Recognition of a YwpF-like protein by a helical minibinder

A β-sheet surface that mixes hydrocarbon with charge poses a double problem: a binder must cover the nonpolar side chains while leaving their polar neighbors either water or a new partner. The target here, a YwpF-like protein from Bacillales, presents such a surface, with leucines and isoleucines lying among glutamates, lysines and an arginine.

The target sequence is MKSFRLCSLTVFTEANNQTTKHDIPLFEGLIINKENPNDHWLIEGLIEKGLFQFFNSLKEKNETMLVEAAITSKDNPPASFVAKVRIIKLINDHLQLLLEAKRLTRKDTFSEIILKDLIDRGISGENLLKDFKRIKKERGVEFRKLVENDIKEMKEKNYF

The starting design, a 63-residue minibinder, is MDKYFYYFGLSVYLPAVENESDIKELRKFLKSRGIKVNVSDKELLKIAKKYKKDHEAFVKYFQ

Computed backbone of the complex, before any changes:
Amino acid sequence: MKSFRLCSLTVFTEANNQTTKHDIPLFEGLIINKENPNDHWLIEGLIEKGLFQFFNSLKEKNETMLVEAAITSKDNPPASFVAKVRIIKLINDHLQLLLEAKRLTRKDTFSEIILKDLIDRGISGENLLKDFKRIKKERGVEFRKLVENDIKEMKEKNYF
Amino acid sequence: MDKYFYYFGLSVYLPAVENESDIKELRKFLKSRGIKVNVSDKELLKIAKKYKKDHEAFVKYFQ
């Protein structure tokens, strides 16, 4: 296994056909690559207790979510994971959050995935650039759809 | 004593330990927390798996 500093955590949730971005402030952060054949990661955060109902609801529903984590430095490009809540526990005036995660390790970057989707849909020229910039910047339902199969595959393989 | 400091990292390190190659990283973490471990890698692996879900018991074992 290899351990790293978790510098930022962002969680994406789905409700009413909308993706909501939640930036999660961290008092402490730790991320571990288990380096096992299943490519499992563990993400731990010490967070404010006001987030208890948010994460406990995700845990009780066994919700699989897209997360982004900045590793080692807040200036690094975030890594993308599909994750589930394993532990949400009150410790004094804070919460211990533990996520079990798999990295979205693709041959392609998310920029390449967006471009391939737009090209496959027959979008070209100036419209290709406009739609690429919009999806890359806004994310939303279209981004969630691009990673939907990765999330579904993880559920079907029972990786958690 | 700040036991939350100990438990924060242990919640990821103990479930992450699967084999003797993981013991090197666990020992490095335990040393950084001031937890003295005077057992072999094979014995530490056995203890880590035993207390995978009980981090307080793990720490108490070495006190």

All structures and outcomes here are computed predictions, and no binding has been measured. Each candidate is made from, and compared with, the best design so far, called the baseline.

The first candidate carries Glu18Asp, shortening a binder loop residue that forms a salt bridge with target Lys34. Predicted binding is essentially unchanged, and the baseline stays. The modelled complex is too uncertain to show whether aspartate keeps the bridge.

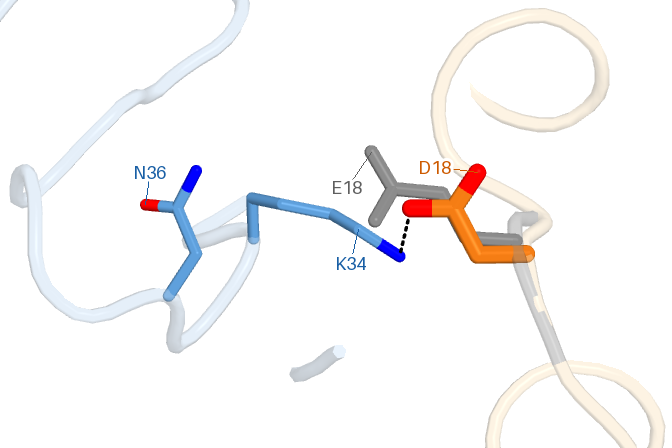
Glu18Asp beside target Lys34 and Asn36, with the old side chain gray, the new one orange and target residues blue. These views use one predicted model apiece and draw its polar contacts as dashes; a bond that most other predictions lack is treated as absent in the text.

Val12Arg alters the binder's second helix, where valine rests against target Leu30, Ile32, Leu42 and Glu44. The mutation is predicted to diminish binding and is dropped. No reliable structure emerges, but a long, charged side chain probably fits this largely nonpolar patch poorly, even with a glutamate nearby.

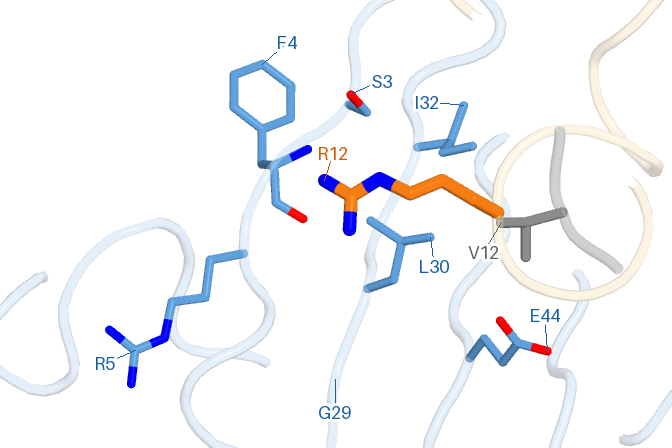
Val12Arg overlaid on the earlier pose, near target Leu30, Ile32 and Glu44.

One turn along, Ala16Asp replaces a methyl group that only grazes target Met1, Ile32, Lys34 and Leu42. Binding is predicted to diminish, so alanine remains. The candidate's placement is uncertain, though the cost of stripping water from a carboxylate beside nonpolar groups is a plausible cause.

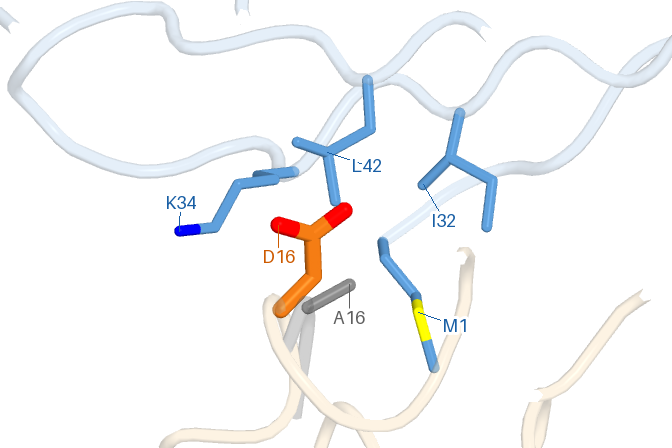
Ala16Asp overlaid on the earlier pose, with target Met1, Ile32, Lys34 and Leu42.

Tyr13Asp exchanges a binder ring that lies against target Met1, Ser3, Leu30 and Ile32 and hydrogen-bonds to that serine. The prediction is diminished binding, and tyrosine is retained. The new contacts cannot be assigned with confidence, but aspartate is presumably too short and polar to cover the same surface.

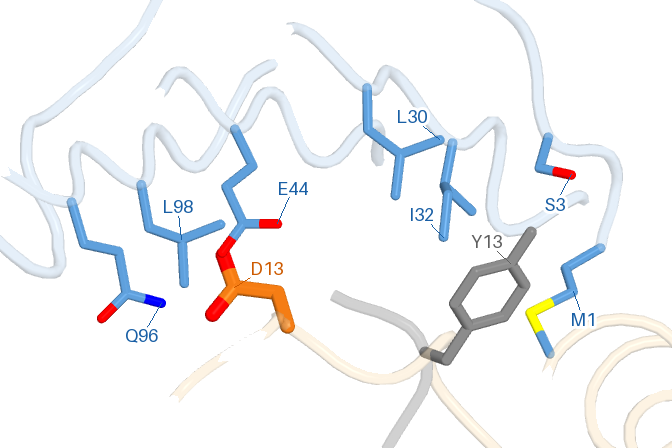
Tyr13Asp overlaid on the earlier pose, near target Met1, Ser3, Leu30 and Ile32.

Pro15Leu changes a second-helix residue in marginal contact with target Lys34 and Leu42. It is predicted to boost binding greatly and becomes the baseline. Leucine reaches target Arg86 and Leu98. Binder Tyr6 also gains a hydrogen bond to target Glu44 and contact with Leu46 and Ile91, while binder Glu25 loses its hydrogen bond to target Ser3. Added nonpolar burial probably helps, as may restoring to the helix the backbone NH that proline lacks.

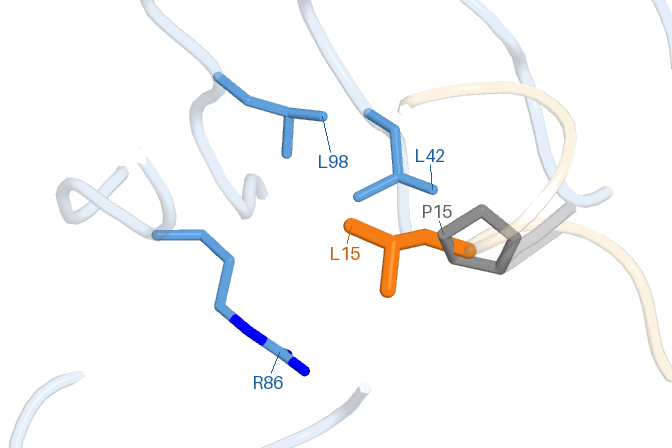
Pro15Leu with target Leu42, Arg86 and Leu98.

Val12Tyr replaces a valine that now touches target Leu30, Ile32, Leu42, Glu44 and Leu98, with a backbone hydrogen bond to Glu44. Predicted binding diminishes sharply, and the baseline holds. Without a dependable pose, crowding by the large phenol ring is only a likely explanation.

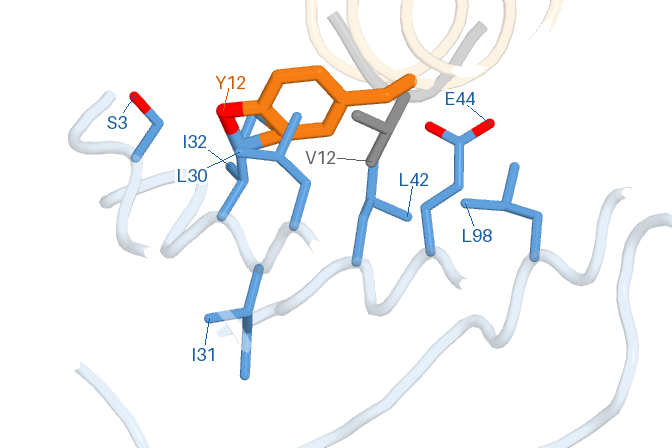
Val12Tyr among target Leu30, Ile32, Leu42, Glu44 and Leu98.

Val12Phe + Lys52Ile changes the same valine along with a binder loop lysine, which sits near the like charge of target Lys34 and makes a backbone hydrogen bond to target Arg86. Together they are predicted to diminish binding, and neither is kept. Phenylalanine adds target Ile31 and Ile43 to valine's neighbors, but the binder shifts, its Tyr6 loses its recently gained contacts, and Ile52 finds no steady partner. The ring may wedge the surfaces out of register, although either mutation could be responsible.

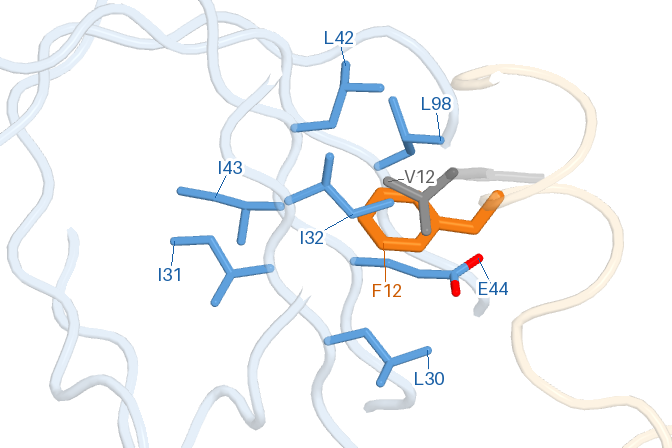
Val12Phe among target Leu30, Ile31, Ile32, Leu42, Ile43 and Glu44.

Ser11Asp puts a charge on a second-helix position that hydrogen-bonds to target Gln96. Computed binding stays level, and serine remains. Aspartate preserves that bond, which may explain the tolerance, although binder Val12 loses its backbone bond to target Glu44 and binder His55 parts from target Arg86.

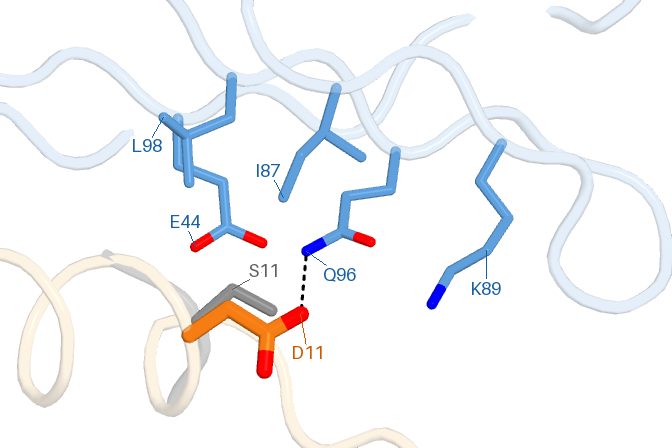
Ser11Asp near target Glu44, Lys89 and Gln96.

Phe5His affects a residue of the binder's first helix with no consistent target contact. This candidate is predicted to boost binding and takes over as the baseline. Histidine has no steady partner either, so the contacts do not explain the gain.

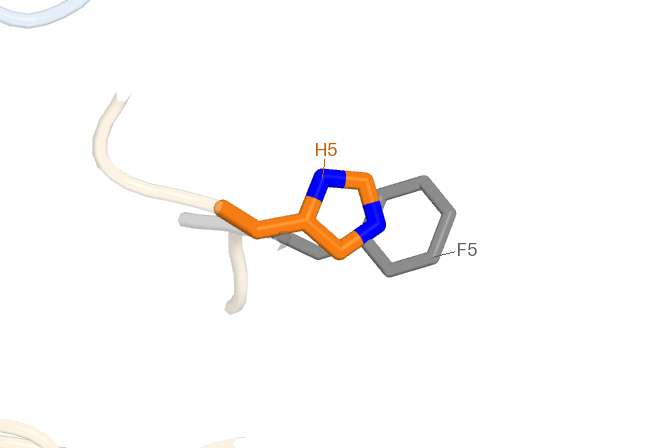
Phe5His, with no target residue close enough to draw.

Tyr13Leu + Glu18Trp replaces both the tyrosine that covers target Met1, Leu30 and Ile32 and bonds to Ser3, and the glutamate paired with target Lys34. The combination is expected to diminish binding and is set aside. Leucine keeps only Met1 and Ile32, and tryptophan merely brushes Lys34. Binder His5 and Glu25 gain contacts while Val12 and Leu15 lose some. The missing polar bonds may matter, but the two effects cannot be separated here.

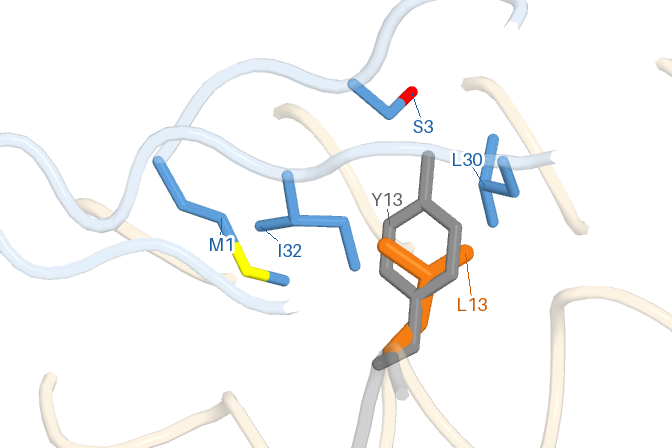
Tyr13Leu with target Met1, Ser3, Leu30 and Ile32.

Tyr4Ala trims a first-helix residue that touches target Ile91 in the starting design but has no steady contact in the baseline. Little change in binding is predicted, and the mutation is not adopted. Alanine nevertheless settles against target Leu46, Ile91 and His94, and binder His5 meets target Glu28 and Leu46. Additional contacts evidently need not improve a design.

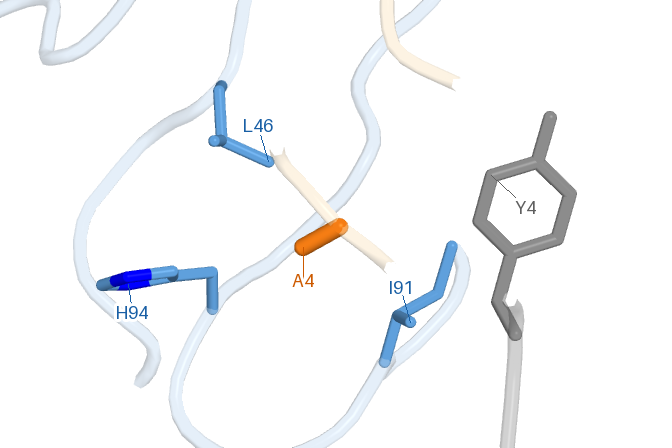
Tyr4Ala near target Leu46, Ile91 and His94, with the old binder overlaid on the new pose.

Glu18Trp, now alone, exchanges the glutamate that lies along target Lys34 and pairs with its charge. Binding is predicted to diminish greatly, so glutamate stays. Tryptophan leans on target Asn36, the binder moves, and its Val12 loses the backbone bond to target Glu44. Since aspartate is tolerated in the starting design, lost charge or added bulk is the likely cause.

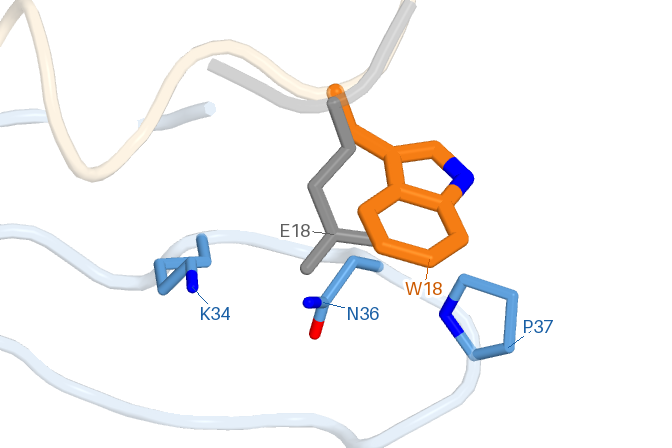
Glu18Trp beside target Lys34, Asn36 and Pro37.

Val12Ala shrinks the side chain facing target Leu30, Ile32, Leu42, Glu44 and Leu98. The mutation is predicted to boost binding and enters the baseline. Alanine touches less of the target but keeps both the contact and the backbone bond with Glu44. Binder Lys52 loses its backbone bond to target Arg86, and binder Lys53 comes near that positive charge. Taken with the arginine and aromatic candidates, this suggests that a small residue lets the helix sit more comfortably on the sheet.

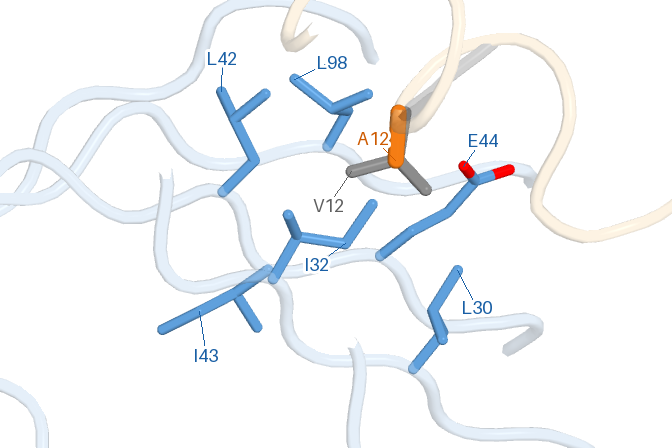
Val12Ala among target Leu30, Ile32, Leu42, Glu44 and Leu98.

Tyr4Ala + Lys53Asp removes the tyrosine, still without a steady partner, and reverses the charge of the binder lysine near target Arg86. A boost in binding is predicted, and both mutations are carried forward. Asp53 forms a salt bridge with Arg86, while Ala4 and His5 make the contacts seen with Tyr4Ala alone. Binder Lys3 reaches target Ile91, and binder Tyr6 and Tyr13 give up some packing. Because Tyr4Ala is neutral on the previous baseline, turning repulsion into attraction is the likelier contributor, though Lys53Asp is not tested alone.

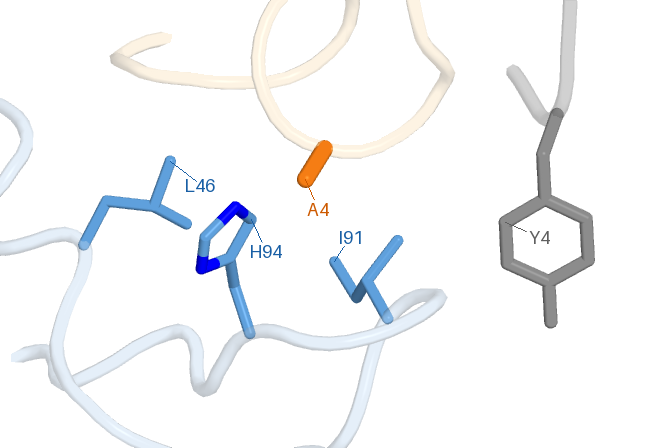
Tyr4Ala in the double mutant, near target Leu46, Ile91 and His94, with the old binder overlaid on the new pose.

Lys3Tyr places a ring where the binder's first-helix lysine touches target Ile91. It is predicted to diminish binding and is not retained. Tyrosine still meets Ile91, but binder Ala4 loses target His94, perhaps because the ring disturbs the seating of the helix.

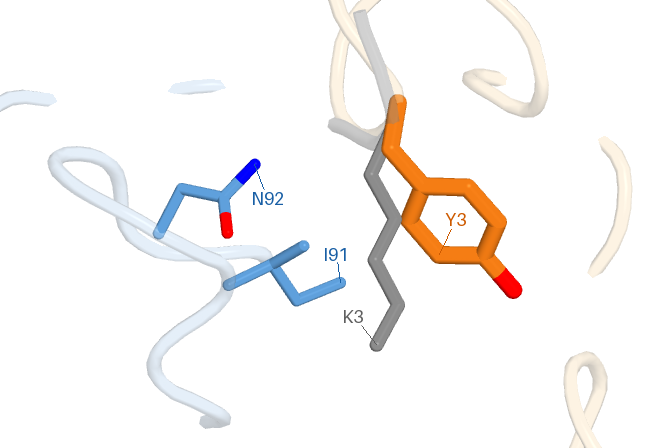
Lys3Tyr beside target Ile91 and Asn92.

Lys3Leu swaps the same lysine on target Ile91 for a branched hydrocarbon. Predicted binding is about the same, and lysine remains. Leucine keeps the contact, suggesting that either aliphatic chain serves.

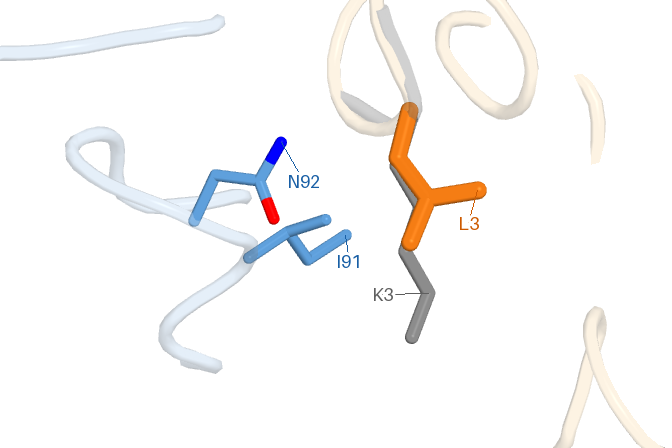
Lys3Leu beside target Ile91 and Asn92.

The best design overall carries Tyr4Ala + Phe5His + Val12Ala + Pro15Leu + Lys53Asp. Its interface is modelled with confidence, and it is predicted to bind far better than the start.

Its sequence is MDKAHYYFGLSAYLLAVENESDIKELRKFLKSRGIKVNVSDKELLKIAKKYKDDHEAFVKYFQ

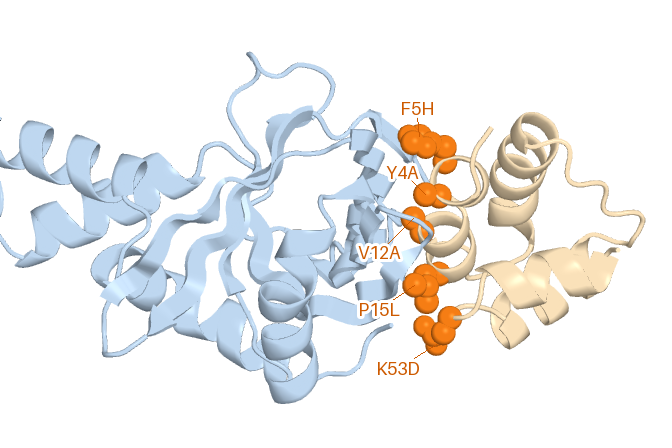
The final complex, with the target pale blue, the binder pale orange and side chains that differ from the start as orange spheres.

The predictions favor a binder whose second helix lies close against the target's sheet, with a small residue at position 12, leucine at 15 reaching target Leu42, Arg86 and Leu98, and alanine at 16 against target Met1 and Ile32. Binder Tyr13 supplies both nonpolar cover and a hydrogen bond to target Ser3, while serine or aspartate at 11 bonds to target Gln96. Binder Phe8, never varied, spans the strands around target Gly29 and Gly45.

Around this core, the predictions favor acidic residues at binder positions 18 and 53, facing target Lys34 and Arg86. The first helix accepts lysine or leucine at 3 and alanine at 4, and fares better with histidine than phenylalanine at 5. The changes to avoid in the binder are bulky side chains at 12, aspartate at 13 or 16, tryptophan at 18 and tyrosine at 3.